User: The target is the lipopolysaccharide transport periplasmic protein LptA from Rhodobacterales.

Target sequence: MYQFLRALCLAAVFALPAVAQQANIRFGGLQQDSSLPVEVTSDSLSVDQGSGAAVFTGNVMAKQGDMRLTAENIRVEYTSDGDGIDRLIATGNVTLVSPTDAAEASEAVYTIASGTVVMTGDVLLTQGRAAISGQELTVNLQDGTGTMTGGVKTVFQPGEAP

Starting nanobody, numbered sequentially along the chain: EVQLVESGGGVVQPGRSLRLSCAASGFTISSYGMHWVRQAPGKGLEWIGNIGSGGLIIYNPSLKSLVTISRDDSTNTLYLQMNSLRAEDTAIYYCARSESDRPTFDSSDFDYWGKGTLVTVSS

This is the structural model for those sequences.
């Protein structure tokens, strides 16, 4: 009686403890490029008169080294003094691509001072044969690491070459 | 004393490429918004693009496939690479400085200008 109940409890314990987990990720192609210039191209550019933000619309691509961020819209917010960039806000079918990694999301926010990109909204990250999904991916461009949170699911194809 | 000195202009044949330089002195170009602007004969000023103090490069969308802006901080020099030049690219090309990195299409937002360099695209 107790042995069957203990076995059931252990099986339940093995099935449950990782529900709210995060996945820690290392990127091969997203480090060391944070010091390079960022170029933004689009079909149109406007300036938001109230805030002074630069708004890029249509086939928007932000490029830094081998990293490309694409979206339907990118808004560049400047520091209050206008002497630097506070952040880039990408919306609409957002992709972040390097030679070795690809991520998709509904939105991304690149905060310049911290070198951090936060991607949100049905995030899917592909690295080689592995796919990782969740609701939020945080990328640290300074050290090439990231964290996926929010219902994290990992899928991989066994037997891939190293 | 702040100075901006453009160079690299001249007469070129259509389809050729040309690189313009803007040597800056009296300030560190990586601390300011640096811009390229041109004026064709009988036309108003046309903003080409900029590089901000943080390294963000923004182009006029109408020119994005034709030009490349870069900055060499070790030589305090701004560059404009122009490719596949056409007769309508004939203009005086200026570099200009702004305190803000924000894109601007108003010439009054630039506090210093170079004297310009003439590019003539002629067969």
């Amino acid at each position: 009686m107790y042995q069957f109940l203990r076995a059931l409890c252990l099986a339940a314990v093995f099935a449950l403890p990782a529900v709210a987990q995060q996945a820690n990720i290392r990127f091969g192609g997203l480090q060391q490029d944070s010091s390079l210039p960022v170029e933004v191209t689009s079909d149109s550019l406007s300036v938001d008169q109230g805030s002074g933000a630069a708004v890029f619309t249509g086939n928007v691509m932000a490029k830094q080294g081998d990293m490309r961020l694409t979206a339907e819209n990118i808004r560049v917010e400047y520091t209050s003094d206008g002497d630097g960039i506070d952040r880039l806000i990408a919306t609409g079918n957002v992709t972040l691509v390097s030679p070795t990694d690809a991520a998709e999301a509904s939105e991304a926010v690149y905060t310049i001072a911290s070198g951090t990109v936060v991607m949100t909204g049905d995030v899917l990250l592909t690295q080689g044969r592995a796919a990782i999904s969740g609701q939020e991916l945080t990328v640290n461009l300074q050290d090439g690491t990231g964290t996926m949170t929010g219902g994290v699911k990992t899928v991989f194809q066994p037997g891939e070459a190293p | 004393e702040v100075q901006l000195v453009e160079s690299g202009g001249g007469v070129v044949q259509p389809g050729r490429s040309l690189r313009l330089s803007c040597a800056a002195s009296g300030f560190t170009i990586s601390s300011y918004g640096m811009h390229w602007v041109r004026q064709a004969p009988g036309k108003g000023l046309e903003w080409i693009g900029n590089i901000g103090s943080g390294g963000l490069i923004i182009y006029n969308p109408s020119l994005k496939s034709l030009v490349t802006i870069s900055r060499d901080d070790s030589t305090n020099t701004l560059y404009l690479q122009m490719n596949s030049l056409r007769a309508e690219d004939t203009a005086i090309y200026y570099c200009a400085r702004s305190e803000s990195d924000r894109p601007t299409f108003d010439s009054s937002d630039f506090d210093y200008w170079g004297k310009g360099t003439l590019v003539t695209v002629s067969s």

All structures and binding effects here are computed and would need testing by experiment.

What does G54->S in the binder's CDR2 do in the first round?

Advisor: The prediction is essentially unchanged. Glycine has no steady contact with the target, while serine rests against target I85. That small addition brings no clear benefit, so the starting design remains the parent.

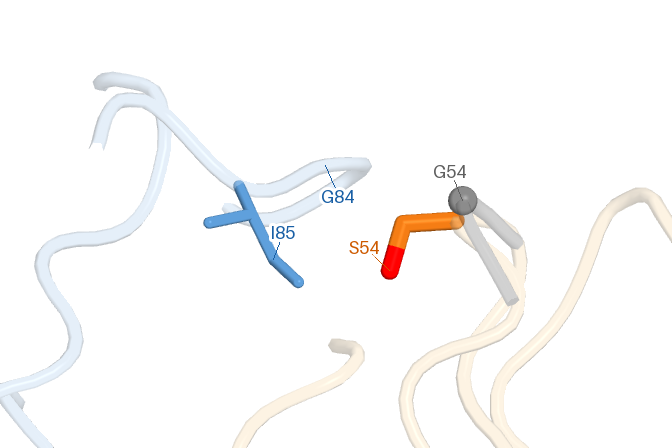
G54->S near target G84 and I85, with the old side chain in gray, the new one in orange and target residues in blue. These views use one predicted model apiece and draw its polar contacts as dashes; the description keeps to bonds found in a majority of the models.

User: What about I58->V, also in CDR2?

Advisor: This replacement is neutral in the calculation. Isoleucine and the shorter valine both lie against F56 on a target strand, which suggests that isoleucine's extra carbon contributes little. The parent keeps I58.

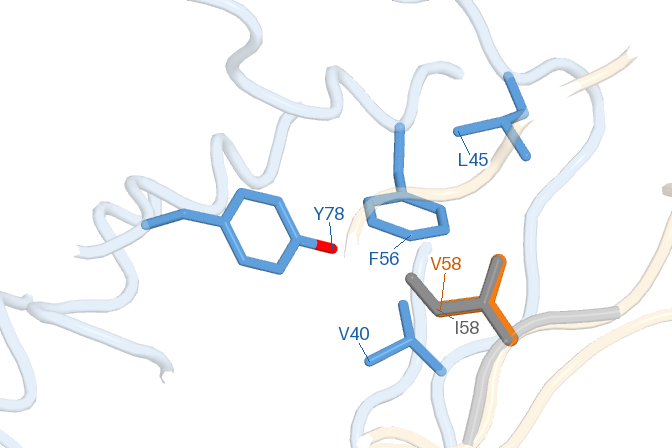
I58->V with target V40, L45, F56 and Y78.

User: How does S100->T in CDR3 fare?

Advisor: There is no appreciable predicted gain or loss. Serine hydrogen-bonds to the backbone of target loop residue G82, whereas threonine only grazes it. That bond appears dispensable, and the parent stays as it is.

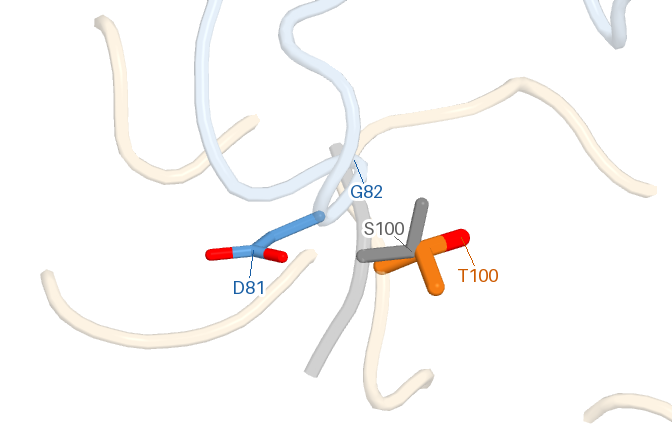
S100->T beside target D81 and G82.

User: And I58->F?

Advisor: It gives a large predicted gain and becomes the parent. Where isoleucine meets only target F56, phenylalanine also reaches V40, V76, I85 and L88. The ring probably fills a hydrophobic space among the target's strands that neither isoleucine nor valine can span.

Elsewhere, binder L56 gains contact with target I112, and binder Y59 and D101 form backbone hydrogen bonds with target V40 and D83, respectively. Binder S53 and S100 lose their hydrogen bonds to the target, and D101 leaves target Y78.

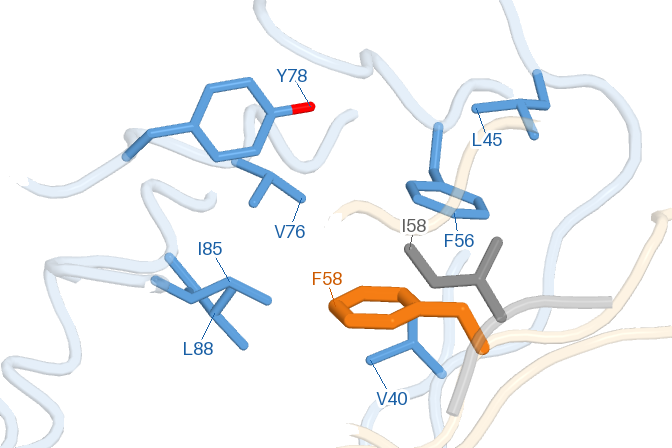
I58->F among target V40, F56, V76, I85 and L88.

User: With F58 in place, what does R102->W do in CDR3?

Advisor: It is strongly disfavored by the calculation. The parent's arginine lies against target Y78 and hydrogen-bonds to the backbone of G82. The tryptophan variant has no reliably modelled pose, so its contacts are unknown. A rigid, bulky ring may be a poor substitute for a flexible chain with a polar tip.

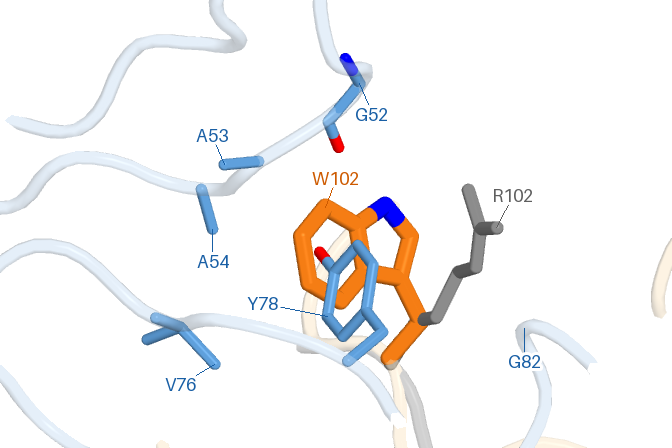
R102->W laid onto the parent's pose, near target G52, A54, Y78 and G82.

User: What happens with G55->S + L56->R in CDR2?

Advisor: The pair brings a large predicted loss, and the binder cannot be placed with confidence. In the parent, G55 pairs its backbone with target V38, and L56 sits among target V38, I85, L88 and I112. Putting a charge into that hydrophobic patch is a plausible cause, though this round does not separate the replacements.

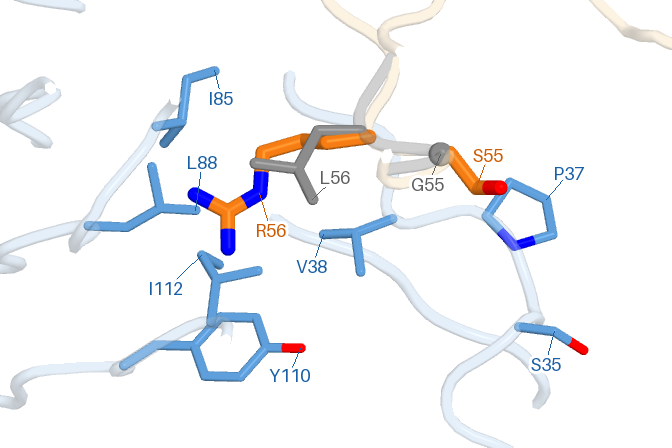
G55->S + L56->R laid onto the parent's pose, near target P37, V38, I85, L88 and I112.

User: How about R102->M?

Advisor: The calculation strongly disfavors it. Methionine keeps the contact with target Y78 and adds V76 and I85, but lacks arginine's hydrogen bond to G82. Binder F58 also loses target L88, binder P103 loses target Y78, and binder Y59 no longer hydrogen-bonds to target E39. The added hydrophobic contact apparently cannot make up for these losses, so R102 stays.

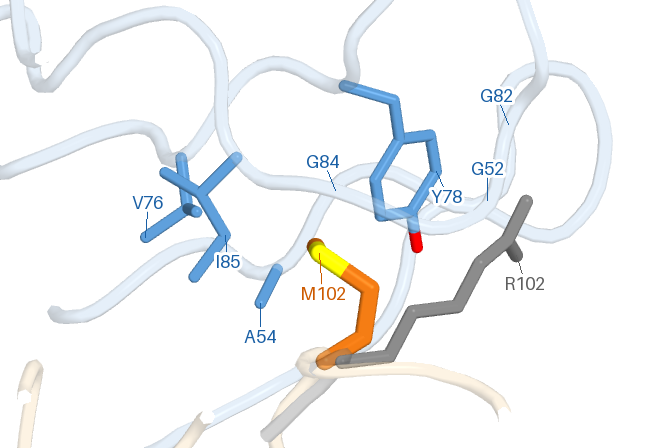
R102->M with target V76, Y78, G82 and I85.

User: What does L56->V do?

Advisor: This one is favored by the calculation, and V56 joins F58 in the parent. Valine retains target V38, I85 and I112 while giving up L88, and binder D101 gains contact with target G84. The contacts alone do not explain the improvement. Valine's preference for extended backbones may suit this stretch of CDR2, which pairs with a target strand.

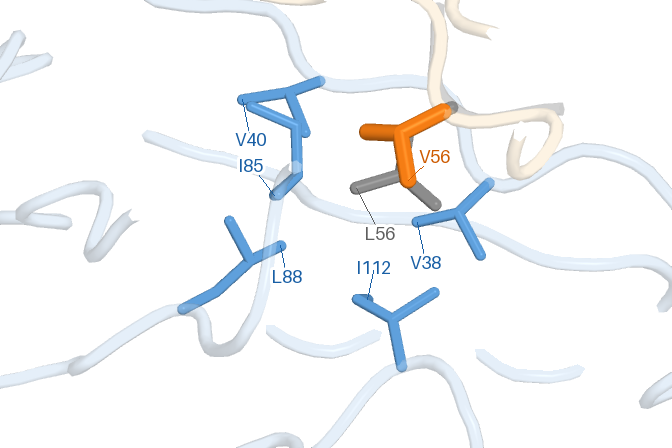
L56->V among target V38, V40, I85, L88 and I112.

User: And Y59->E, further along CDR2?

Advisor: The result is a large predicted loss. Tyrosine lies across target E39 and T41 while its backbone bonds to V40. No dependable pose emerges with glutamate. It removes the aromatic surface and would bring a negative charge near target E39, either of which could hurt.

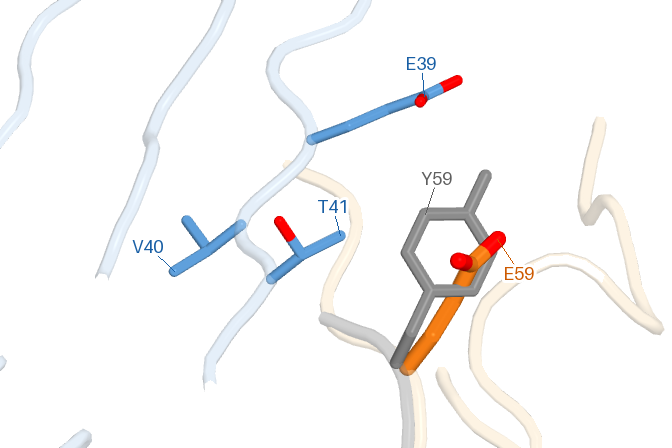
Y59->E beside target E39, V40 and T41.

User: What comes of G55->I + D101->N?

Advisor: Together they are strongly disfavored, and the modelled pose is too uncertain to read. In the parent, G55 makes a backbone hydrogen bond with target V38, while D101 makes one with target D83 and touches G84 and I85. Either new residue could in principle keep its backbone bond. The cause might be branching at position 55, the lost charge at 101, or both.

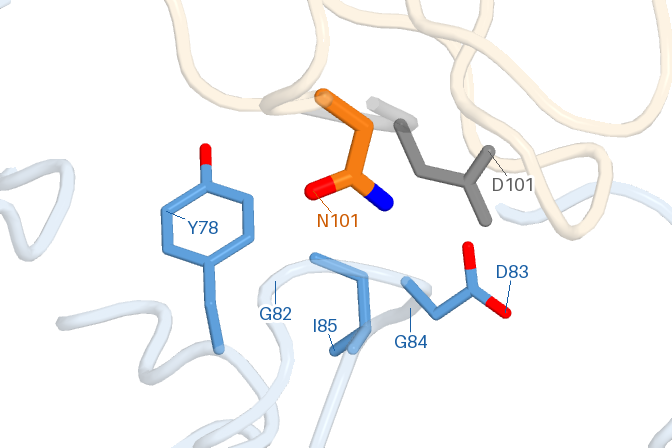
D101->N with target Y78, G82, D83, G84 and I85.

User: What comes of G54->S + G55->L?

Advisor: The pair yields a predicted gain, and both replacements enter the parent. Binder G54 only brushes target I112, whereas S54 contacts target I85 and hydrogen-bonds to its backbone. Binder L55 keeps the backbone bond with target V38 and adds side-chain contact with the loop at S35, L36 and P37. In CDR3, R102 gains a hydrogen bond to the backbone of target S51, and P103 loses target F56.

Serine alone was neutral in the first round, but on a different parent, so the credit belongs to the pair.

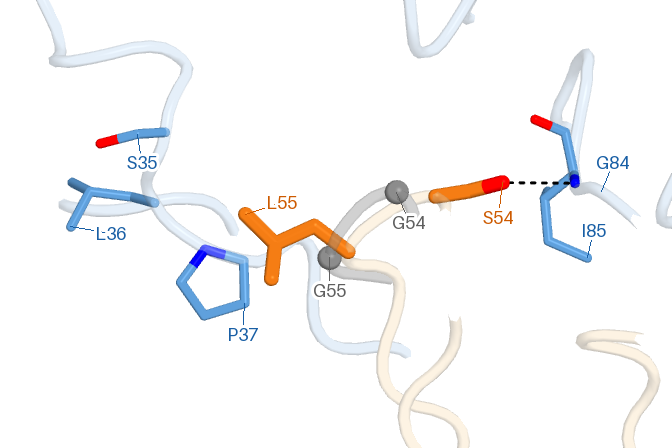
G54->S + G55->L with target S35, L36, P37, G84 and I85.

User: How does F105->V in CDR3 compare with that parent?

Advisor: It comes out about level in the calculation. Phenylalanine touches target L45 and V47, while valine has no lasting contact. Binder P103 regains target F56, and binder K64 loses its hydrogen bond to target S42. The ring at 105 seems to be optional, but without a gain the parent keeps it.

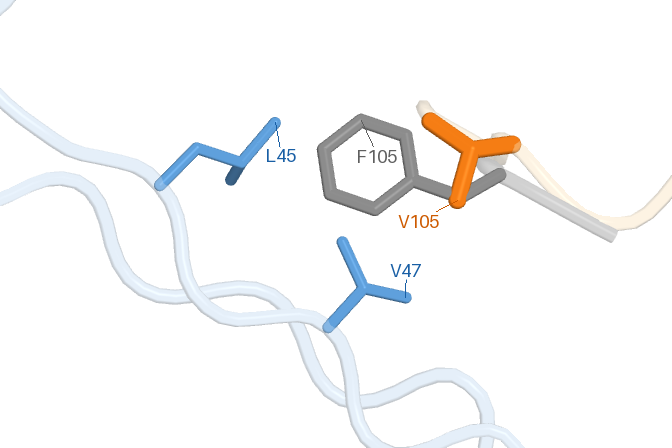
F105->V near target L45 and V47.

User: What about I57->T in CDR2?

Advisor: A large predicted loss follows. Threonine preserves the backbone bonds to target V38 and V40 and the contact with E39, but loses P37. Nearby, binder S54 lets go of target I85, and binder L55 of target L36. Since both side chains are branched, the difference probably lies in isoleucine's larger nonpolar surface, which may help seat the whole segment.

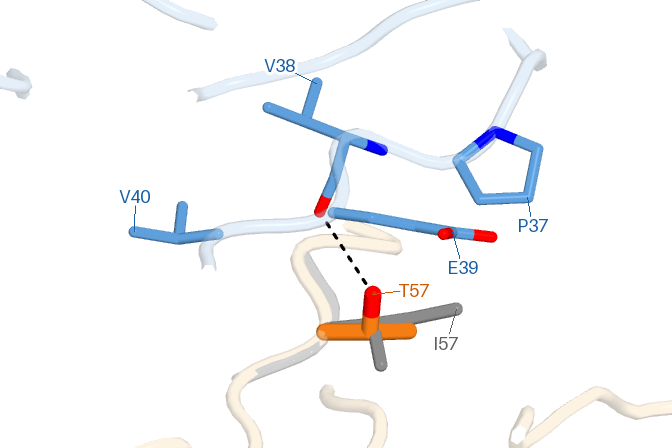
I57->T along target P37, V38, E39 and V40.

User: And P103->A in CDR3?

Advisor: It is heavily disfavored by the calculation. Proline sits against target A54, whereas alanine only skims that residue and L45, V47, F56 and Y78. Binder R102 loses its bond to target S51, and binder F105 and L55 lose target L45 and L36, respectively. Proline's ring may both supply a snug contact and hold CDR3 in shape.

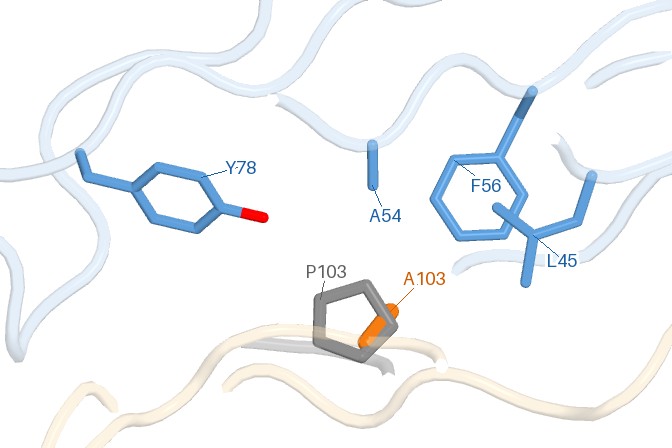
P103->A with target L45, A54, F56 and Y78.

User: What does P103->F do at the same position?

Advisor: This is also a large predicted loss. Phenylalanine keeps target A54, reaches L45 and V47, and hydrogen-bonds through its backbone to Y78. Over in CDR2, however, S54 loses its packing against target I85, and L55 slips off target L36 and P37. With both a smaller and a larger residue disfavored, proline's particular geometry seems to matter more than added local contact.

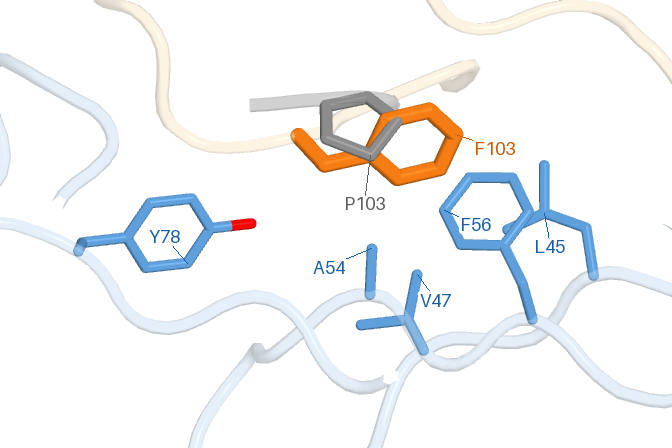
P103->F among target L45, V47, A54, F56 and Y78.

User: How does D101->P + R102->K turn out?

Advisor: The calculation disfavors it by a wide margin. Proline touches target D83, G84 and I85, but the backbone hydrogen bond to D83 is gone, perhaps because proline has no amide hydrogen. Lysine keeps target Y78 without arginine's bonds to the S51 and G82 backbones. Binder L55 also loses target L36 and P37, and binder S100 loses target D83. The missing hydrogen bonds are a likely cause, though neither replacement can be singled out.

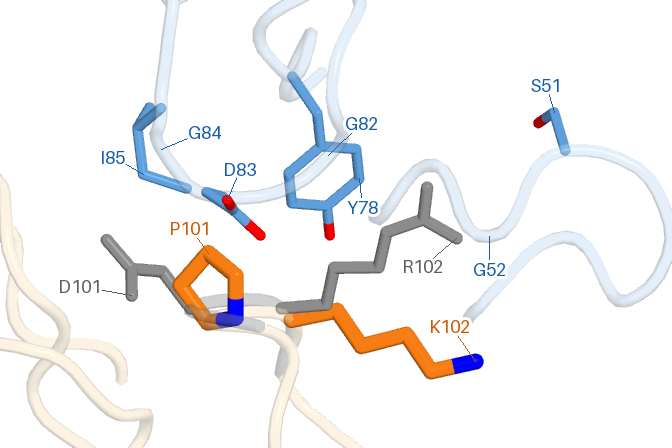
D101->P + R102->K with target S51, Y78, G82, D83, G84 and I85.

User: And V56->L + F105->M?

Advisor: That combination is a predicted loss, so the parent stands. Leucine touches target V38, I85 and I112 just as valine does, while methionine gives up target V47 and hardly reaches L45. Binder P103 gains target F56, but binder S54 loses target I85 and binder L55 loses target L36. The result fits the earlier preference for valine at 56, although methionine may contribute.

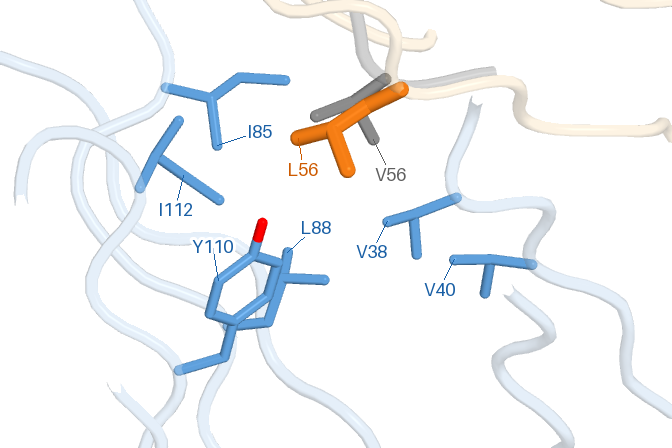
V56->L among target V38, V40, I85, L88, Y110 and I112.

User: Which design is best overall?

Advisor: It carries G54->S + G55->L + L56->V + I58->F, all in CDR2. It shows a large predicted gain over the start, with a confidently modelled interface.

Final sequence: EVQLVESGGGVVQPGRSLRLSCAASGFTISSYGMHWVRQAPGKGLEWIGNIGSSLVIFYNPSLKSLVTISRDDSTNTLYLQMNSLRAEDTAIYYCARSESDRPTFDSSDFDYWGKGTLVTVSS

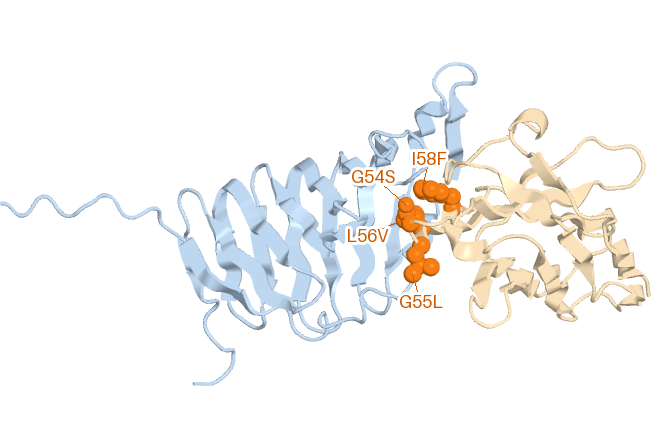
The whole final complex, with the target in pale blue, the binder in pale orange and side chains that differ from the start as orange spheres.

User: What does this target want from a binder?

Advisor: The predictions favor a CDR2 that pairs its backbone with the target strand at V38 and V40 and covers the surrounding surface with largely hydrophobic side chains. Binder F58 is the clearest example, reaching target V40, F56, V76, I85 and L88. Beside it, the calculation prefers compact valine at 56, nonpolar isoleucine at 57, tyrosine at 59, and the S54 and L55 pair.

In CDR3, it favors proline at 103 and arginine at 102, which combines contact with target Y78 and hydrogen bonds to target loops. Binder positions 100 and 105 tolerate threonine and valine, respectively. In the framework, W47 and P61 touch target L45 and K64 forms a salt bridge with target D43, though no round tests them.

The predictions argue against polar threonine at binder position 57, an acid at 59, hydrophobic substitutes for R102 and replacing P103. Less certainly, because the evidence comes from paired replacements, they discourage a charge at 56 and changes at 101.